The target is a PqqD family protein, shown with what may be just one of its domains: MFMGYDIISKKPLKSPNLKIIDHIGTFYGTVNGEKLWEVDKVAWEILKMCDGEKTVDQIIWGVSKKFQIDMEEIKPIVLAVVDELKRIDFVDLLD

The starting nanobody, numbered sequentially like the target: QVQLQESGGGTVQPGGSLKLSCSAAPESFSRFFAMGWFRQAPGQEREFVAGIYWSGGYTYYADSVKGRFTISRDNAMNAVYLQMNSVKAEDTAVYYCAADERVGYEYDLRDADYWGQGTQVTVSS

This is the structural model for those sequences.
């Protein structure tokens, strides 16, 4: 199969086990308490949109509006962040 | 220079309780942002049990021990504890204390810089 994974139409949903911790202005996320990742402002805004109803395409639009960055410029960033959030189990990608 | 020392291990009956302690004397625990307990049974990988972050405001537990074990930190006593209640045969393992001074962009307590020598907990009838 030559066709790559296309997440643009997927609907990310935050894991019910995800906790976000604010420690002196730095946000950290964890699903198991053993591994923690720093959550920057872009990732945090994306996570707030991961409700299982918005597609990645709609999230790109929302982030573009929030940070006032053209969609073409922000799109690869949002895709990379969503892919990373999936890899670390912070979100599931729903159909 | 930092040496963690576990204590309180031993034999306990199923359903019983045991309290483990970890000391970092002479160092103050205030320098550690992350502390926790891992355990290793014979023939198995070391597994996460519980973690406590910063001054004790955030605690986490492996699913296998939730509701039965409690991690706590006492900066005045310079110790971290694992209260083990309702113990099961599956809890038999060597228990290790771990501590780390920093939480970076990506952090895994399994990679902590400081580890104790371990204390044996045996659950037997």
């Amino acid at each position: 199969m030559f066709m790559g994974y296309d997440i643009i139409s997927k609907k990310p949903l935050k894991s019910p086990n995800l906790k976000i911790i604010d420690h002196i202005g730095t946000f950290y996320g964890t699903v198991n308490g053993e591994k923690l990742w720093e959550v920057d402002k872009v990732a945090w805004e994306i996570l707030k949109m991961c409700d299982g109803e918005k597609t990645v395409d709609q999230i790109i639009w929302g982030v573009s509006k929030k940070f006032q960055i053209d969609m073409e410029e922000i799109k690869p960033i949002v895709l990379a962040v969503v892919d990373e959030l999936k890899r670390i189990d912070f979100v599931d990608l729903l159909d | 220079q930092v040496q963690l020392q576990e204590s309180g291990g031993g034999t306990v009956q199923p359903g019983g309780s045991l309290k483990l302690s970890c000391s970092a004397a002479p160092e103050s625990f205030s320098r550690f942002f992350a502390m926790g307990w891992f355990r290793q049974a014979p023939g198995q990988e070391r597994e996460f049990v519980a973690g406590i972050y910063w001054s004790g405001g955030y605690t986490y537990y492996a699913d296998s021990v939730k509701g039965r074990f409690t991690i706590s930190r006492d900066n005045a006593m310079n110790a971290v504890y694992l209260q083990m209640n309702s113990v099961k045969a599956e809890d038999t393992a060597v228990y290790y204390c771990a501590a780390d001074e920093r939480v970076g962009y990506e952090y895994d307590l399994r990679d902590a810089d400081y580890w104790g020598q371990g204390t044996q907990v045996t659950v037997s009838s």

Every structure and outcome here comes from a computer prediction of the interface, and none from an experiment.

## Step 1: Three changes in CDR3

V103F/Y107H/R110P ranks lower than the parent, which for now is the starting nanobody. The mutations enlarge one hydrophobic side chain in the binder's CDR3, shrink an aromatic ring and replace a positive charge with rigid proline. Neither design has a reliable position on the target, so there are no contacts to explain the drop.

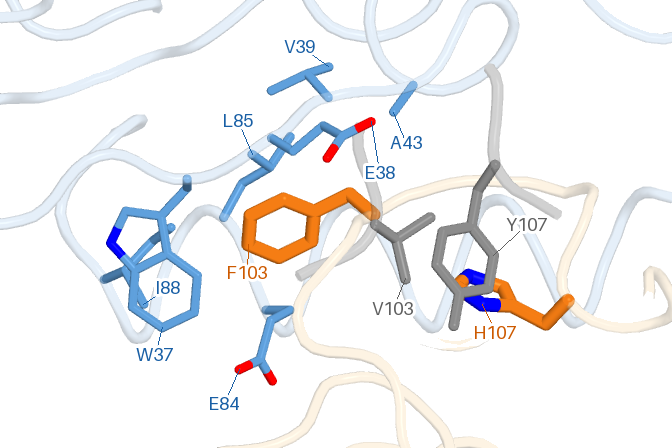
V103F and Y107H near target Trp37, Glu38 and Val39, with the old binder overlaid on the new pose, old side chains in gray, new ones in orange and target residues in blue. In every panel, a dashed line is a polar contact in that particular model; the text goes by what most predictions agree on, which may be fewer bonds.

## Step 2: Two tyrosines

The calculation disfavors Y53L/Y105R. The binder trades a CDR2 tyrosine for leucine and a CDR3 tyrosine for positively charged arginine. Two aromatic rings go, but without a settled pose we cannot say whether either matters.

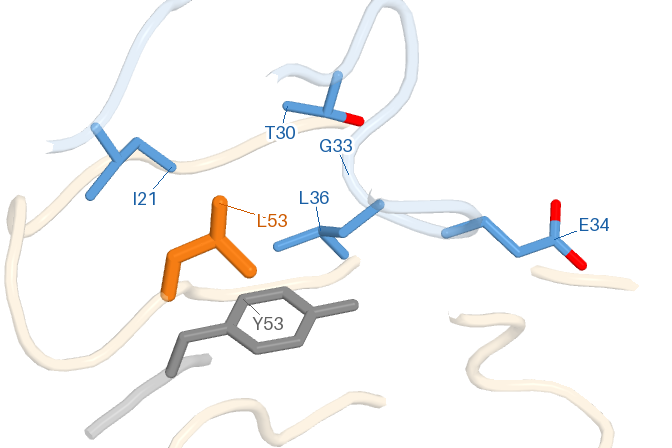
Y53L with target Ile21, Thr30, Gly33 and Leu36.

## Step 3: A tryptophan and two acids

W54S/E106R/D108N also falls below the parent in the ranking. It removes a bulky ring from the binder's CDR2 and makes CDR3 considerably more positive. The placement stays uncertain, so we keep the starting sequence.

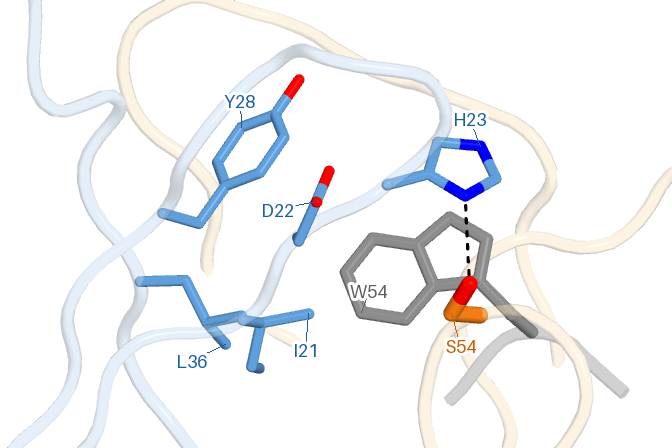
W54S with target Ile21, Asp22, His23, Tyr28 and Leu36.

## Step 4: Leucine and glycine

Y53L/R110G is disfavored. Leucine at binder position 53 now comes with a glycine in CDR3, which removes a charge and frees the backbone. Again, no dependable interface emerges.

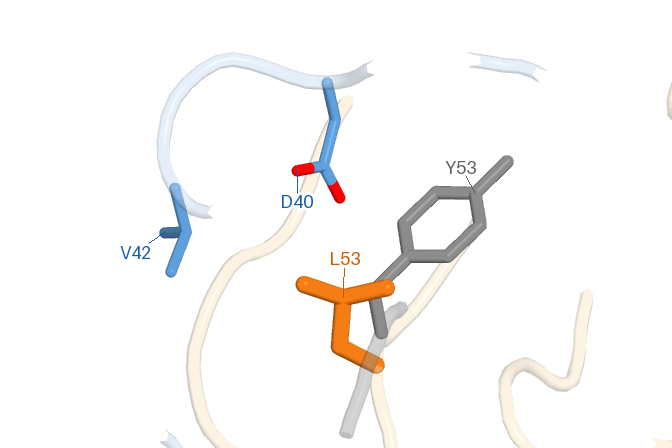
Y53L with target Asp40 and Val42, the old binder overlaid on the new pose.

## Step 5: Smaller side chains

With Y53N/D108S/R110A, the design ranks lower. The binder gets a small polar residue in CDR2 and loses one charge of each sign in CDR3. That makes both leucine and asparagine unhelpful so far at position 53, though always alongside other mutations and never in a trustworthy pose.

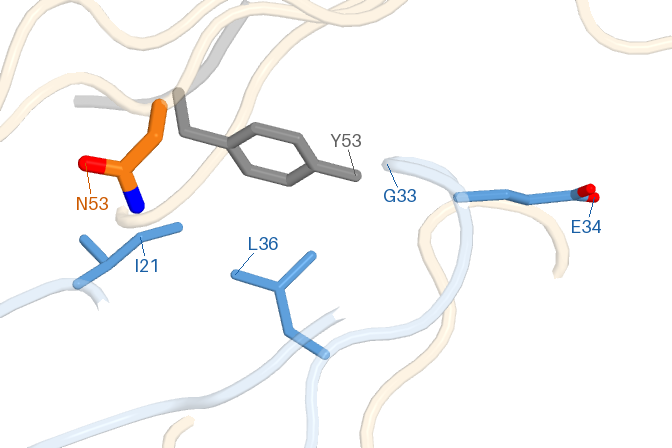
Y53N with target Ile21, Gly33, Glu34 and Leu36.

## Step 6: Neighbors in CDR3

The calculation places L109G/R110Q below the parent. A hydrophobic side chain disappears from the binder, and the arginine beside it becomes neutral. With the docking unresolved, the cause is open.

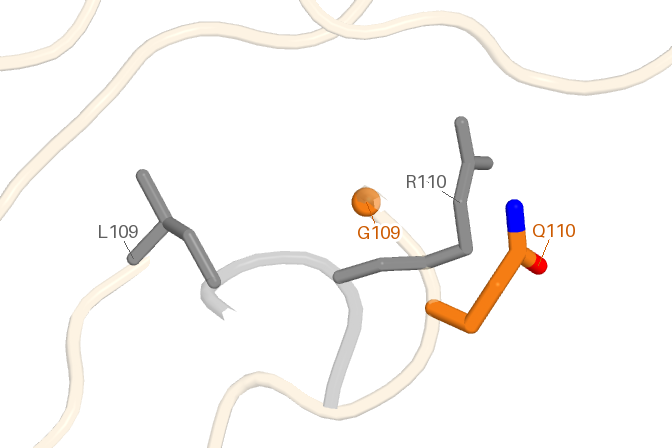
L109G and R110Q, the old binder overlaid on the new pose, with no target residue close enough to draw.

## Step 7: Serine and isoleucine

Y107S/R110I ranks lower too. In the binder's CDR3, serine keeps a hydroxyl but drops the ring, while isoleucine puts a branched hydrocarbon in place of a charge. The prediction still cannot position the nanobody with confidence.

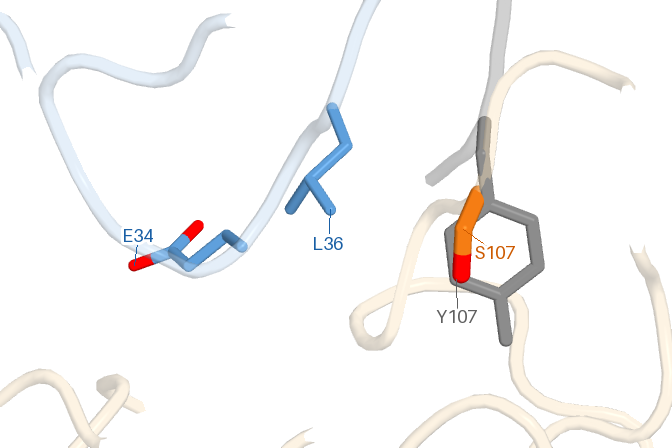
Y107S with target Glu34 and Leu36.

## Step 8: Trimming both loops

W54S/E106G/D108T leaves the ranking about where it was. These are the same binder positions as in step 3, now with glycine and threonine in CDR3. The combination does no evident harm, but it produces no clear pose, and the parent stays.

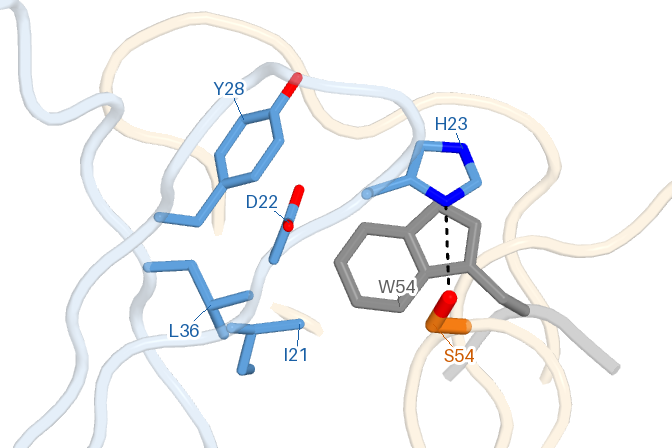
W54S with target Ile21, Asp22, His23, Tyr28 and Leu36.

## Step 9: Moving a negative charge

Y105E/D108L is disfavored by the calculation. In effect, it shifts an acid along the binder's CDR3 and leaves leucine where the acid used to be. We have no reliable contacts with which to interpret this.

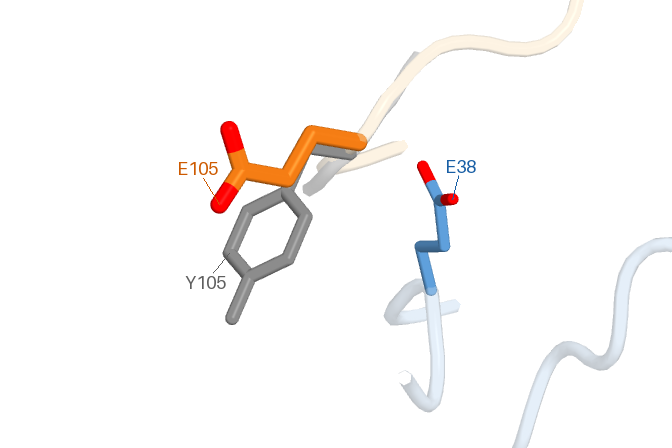
Y105E with target Glu38.

## Step 10: A hydroxyl and a glutamate

Y58F/E106G is strongly favored and becomes the new parent. For the first time, we have a pose we can read. Binder Phe58, in CDR2, rests against target Ile21, Thr30 and Leu36, a largely nonpolar surface that suits a ring without a hydroxyl. Binder Gly106, in CDR3, only grazes target Tyr28, Leu36 and Glu38.

Why might so small a residue help? A glutamate there could crowd the surface and repel target Glu38, whereas glycine may let the loop lie close. That would suit the contacts next door, where binder Tyr107 and Leu109 make backbone hydrogen bonds to target Leu36 and Glu34. Still, the mutations arrive together, and E106G brought no gain in the combination of step 8, so neither gets sole credit.

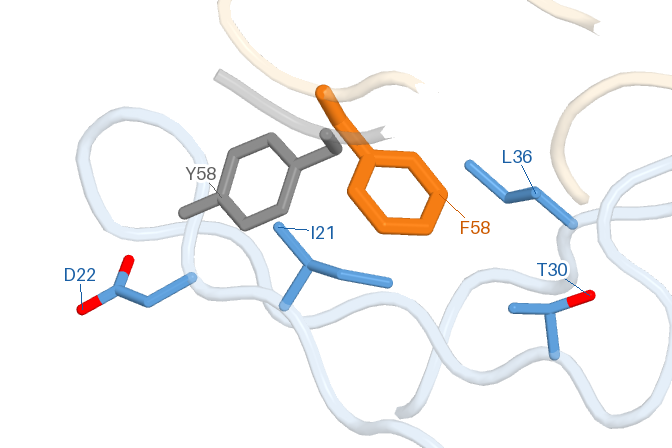
Y58F with target Ile21, Asp22, Thr30 and Leu36.

## Step 11: Positions 107 and 108

Y107S/D108N ranks far lower than this parent. Binder Tyr107 has been leaning on target Tyr28 and Leu36, in addition to its backbone bond, and binder Asp108 has been forming a salt bridge with target Lys35. Serine cannot supply the ring's packing, nor asparagine the charge. The pose becomes unreliable, plausibly because two neighboring supports go at once.

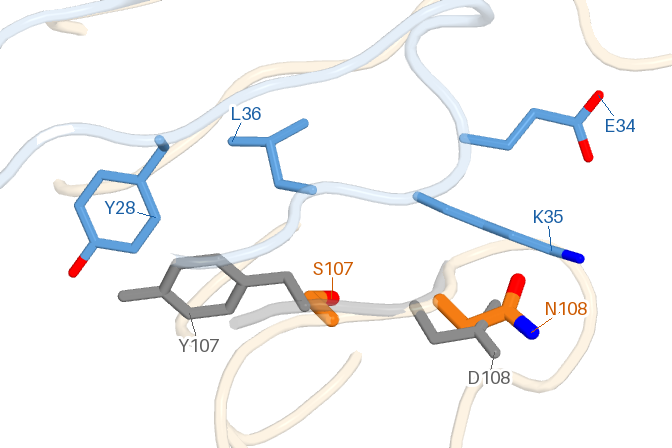
Y107S and D108N with target Tyr28, Glu34, Lys35 and Leu36.

## Step 12: Positions 54 and 106

W54S/G106E is predicted to destabilize the complex. In the parent, binder Trp54 covers target Ile21, His23, Tyr28 and Leu36. The variant gives up that broad contact and puts glutamate back at position 106, near target Glu38. No clear pose survives, and either mutation could be responsible.

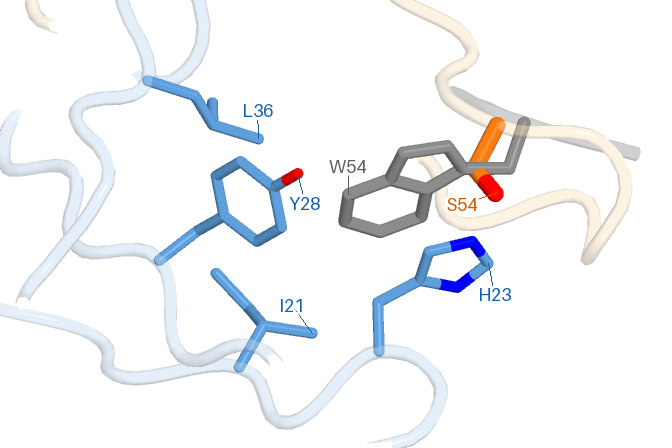
W54S with target Ile21, His23, Tyr28 and Leu36, the variant overlaid on the earlier design's pose.

## Step 13: Aspartate and tyrosine

The calculation disfavors Y105D/R110Y, although this time the pose holds. Binder Asp105 keeps the backbone hydrogen bond that tyrosine made with target Glu38, as we might expect for a bond that needs no side chain. Binder Arg110, however, had both packing and a salt bridge with target Glu34, and tyrosine only brushes that residue. The lost charge pair is the likelier explanation.

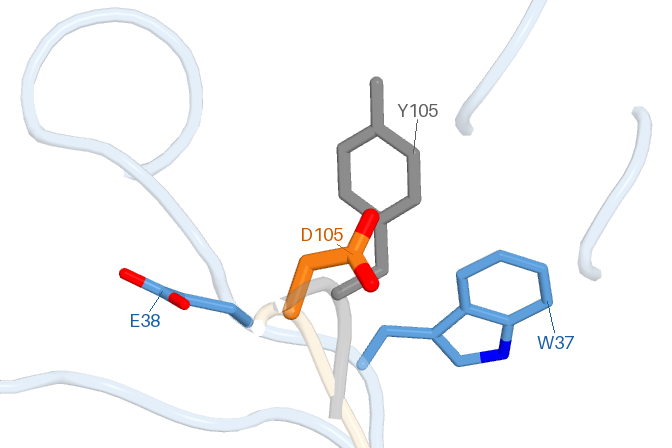
Y105D with target Trp37 and Glu38.

## Step 14: Along CDR3

G106E/Y107S/R110Y drops far down the ranking. It restores the binder's acid near target Glu38, removes the ring that lies against target Tyr28 and Leu36, and takes away the salt-bridge partner of target Glu34. The nanobody no longer has a dependable placement. With three changes along one contact stretch, we cannot divide up the blame.

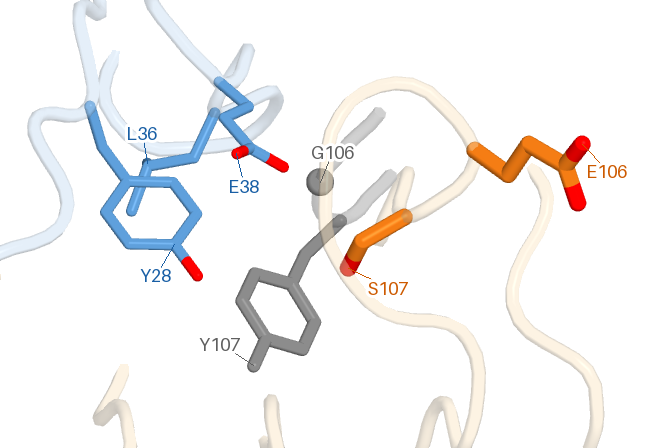
Y107S and G106E with target Tyr28, Leu36 and Glu38, the variant overlaid on the earlier design's pose.

## Step 15: Redistributing aromatic rings

W54S/Y105D/L109F is predicted to stabilize the complex, and we carry all three mutations forward. Binder Ser54 exchanges the tryptophan's broad packing for hydrogen bonds to target His23 and the backbone of Asp22, while still touching His23. Meanwhile binder Phe33, in CDR1, gains contact with target Ile21, His23 and Leu36, much of the surface the tryptophan covered. It looks as though the smaller residue makes room for a ring already present.

Binder Asp105 now packs against target Glu38 and hydrogen-bonds to its backbone. Binder Phe109 keeps leucine's packing and backbone bond with target Glu34. There are losses too: binder Phe58 leaves target Thr30 and Leu36, and binder Tyr107 leaves target Tyr28.

Notice that W54S and Y105D each appeared in a disfavored variant of the same parent. Here they come with Gly106 and Arg110 intact, which may matter, but the gain belongs to the combination.

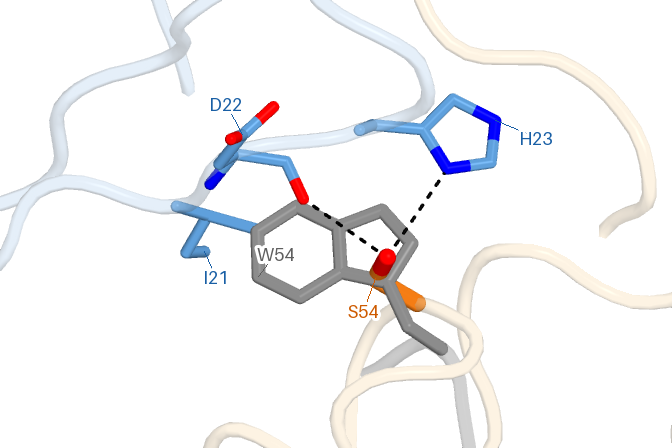
W54S with target Ile21, Asp22 and His23, the old binder overlaid on the new pose.

## Step 16: Two phenylalanines

The calculation strongly disfavors F33I/F109L, and the pose becomes uncertain. Isoleucine is hydrophobic, but it may lack the reach and flat face with which binder Phe33 spans target Ile21, His23 and Leu36. Leucine at binder position 109 has already made the same contacts with target Glu34 as phenylalanine. Suspicion therefore falls mainly on position 33, although it is not tested alone.

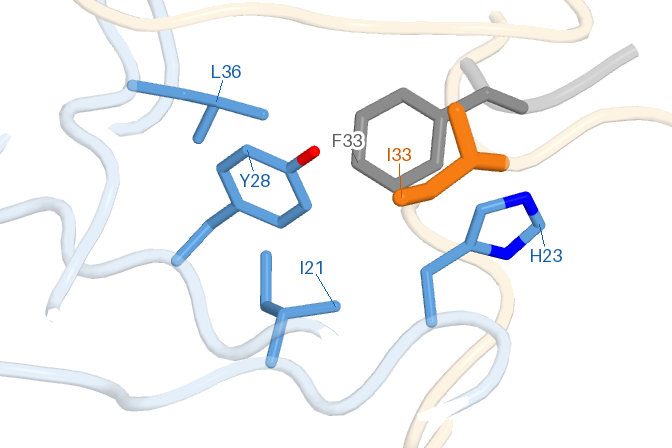
F33I with target Ile21, His23, Tyr28 and Leu36.

## Step 17: Conservative replacements

F58L/R110K ranks lower than the parent. Binder position 58 stays on target Ile21, with its other contact shifting from Asp22 to Lys19. Binder Lys110 keeps the positive charge but has no steady target contact, so the salt bridge to Glu34 is gone. Arginine's longer reach and broad guanidinium group may be what that pairing needs.

Elsewhere, binder Ser54 loses its hydrogen bond to target His23, and binder Asp108 comes close to the like charge of target Glu34. Any of these could contribute.

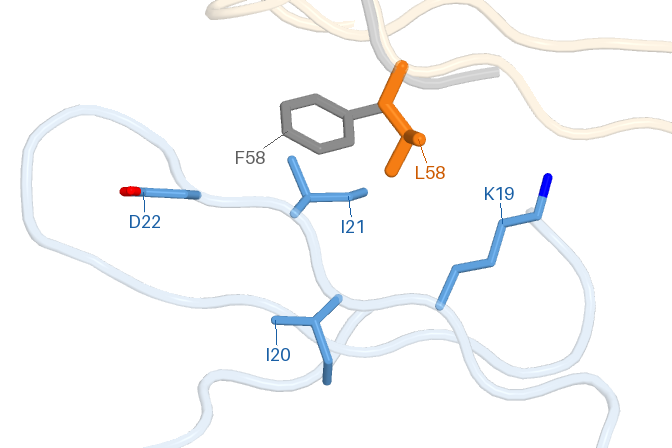
F58L with target Lys19, Ile20, Ile21 and Asp22.

## Step 18: Valine and serine

F58V/Y107S is favored by the calculation and replaces the parent. Binder Val58 packs against target Lys19 and Ile21, just as leucine did, which suggests that the ring is dispensable here and that step 17 suffered more from losing arginine. Binder Ser107 gives up side-chain packing on target Leu36 but keeps the backbone bond.

Y107S was part of two steep declines on an earlier parent. Now, however, the tyrosine has already left target Tyr28, binder Phe33 covers Leu36, and the neighboring CDR3 charges are kept, so the ring may be easier to spare.

Binder Tyr60 gains a hydrogen bond to the backbone of target Asn32, and binder Val103 gains contact with target His23. These may outweigh the unfavorable approach of binder Asp108 to target Glu34, though we cannot separate the two mutations.

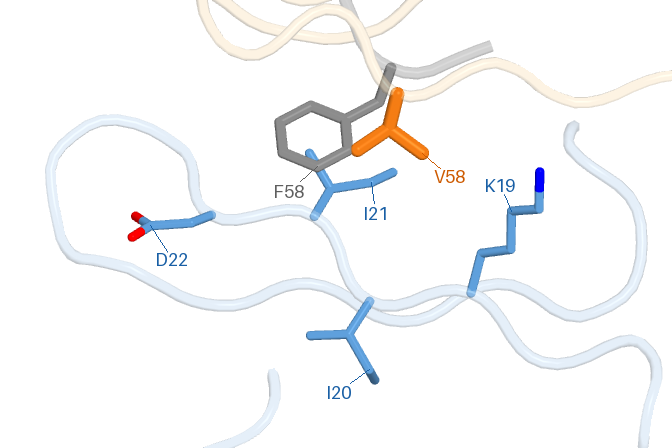
F58V with target Lys19, Ile20, Ile21 and Asp22.

## What the target asks of a binder

The best design overall is the one from step 18. It carries W54S/Y58V/Y105D/E106G/Y107S/L109F, ranks far higher than the start and has a confidently predicted interface.

Its sequence is: QVQLQESGGGTVQPGGSLKLSCSAAPESFSRFFAMGWFRQAPGQEREFVAGIYSSGGVTYYADSVKGRFTISRDNAMNAVYLQMNSVKAEDTAVYYCAADERVGDGSDFRDADYWGQGTQVTVSS

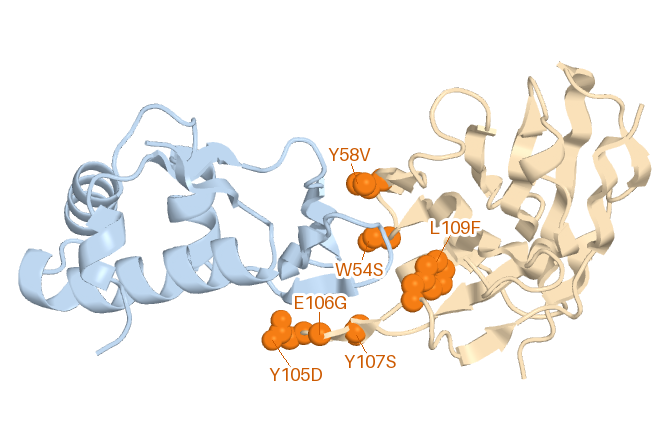
The whole final complex, with the target in pale blue, the binder in pale orange and side chains that differ from the start as orange spheres.

The predictions favor a CDR3 that lies along the target from Glu34 to Glu38, held largely by backbone hydrogen bonds from binder positions 106, 107 and 109. Glycine suits 106, serine suffices at 107 in the final setting, and phenylalanine or leucine can pack at 109. At the ends of this stretch, binder Asp105 bonds to the backbone of target Glu38, and binder Arg110 pairs with target Glu34. Binder Asp108 rests on target Lys35, though its closeness to Glu34 is a possible weakness.

They also favor hydrophobic cover for target Ile21, His23 and Leu36, with an aromatic ring at binder position 33 and support from Val58 and Val103. Beside that ring, a small hydrogen-bonding residue at 54 suits target Asp22 and His23. Binder Tyr53 and Tyr60 pack against the target's Val31 to Glu34 loop and bond to its backbone, while framework Phe48 adds contact with target Gly33 and Glu34.

What the predictions suggest avoiding is glutamate at binder position 106, loss of the ring at 33, removal of the ring at 107 together with the charge at 108, and replacement of Arg110, even by lysine. Each of these lessons comes from mutations made in combination, and all remain to be tested by experiment.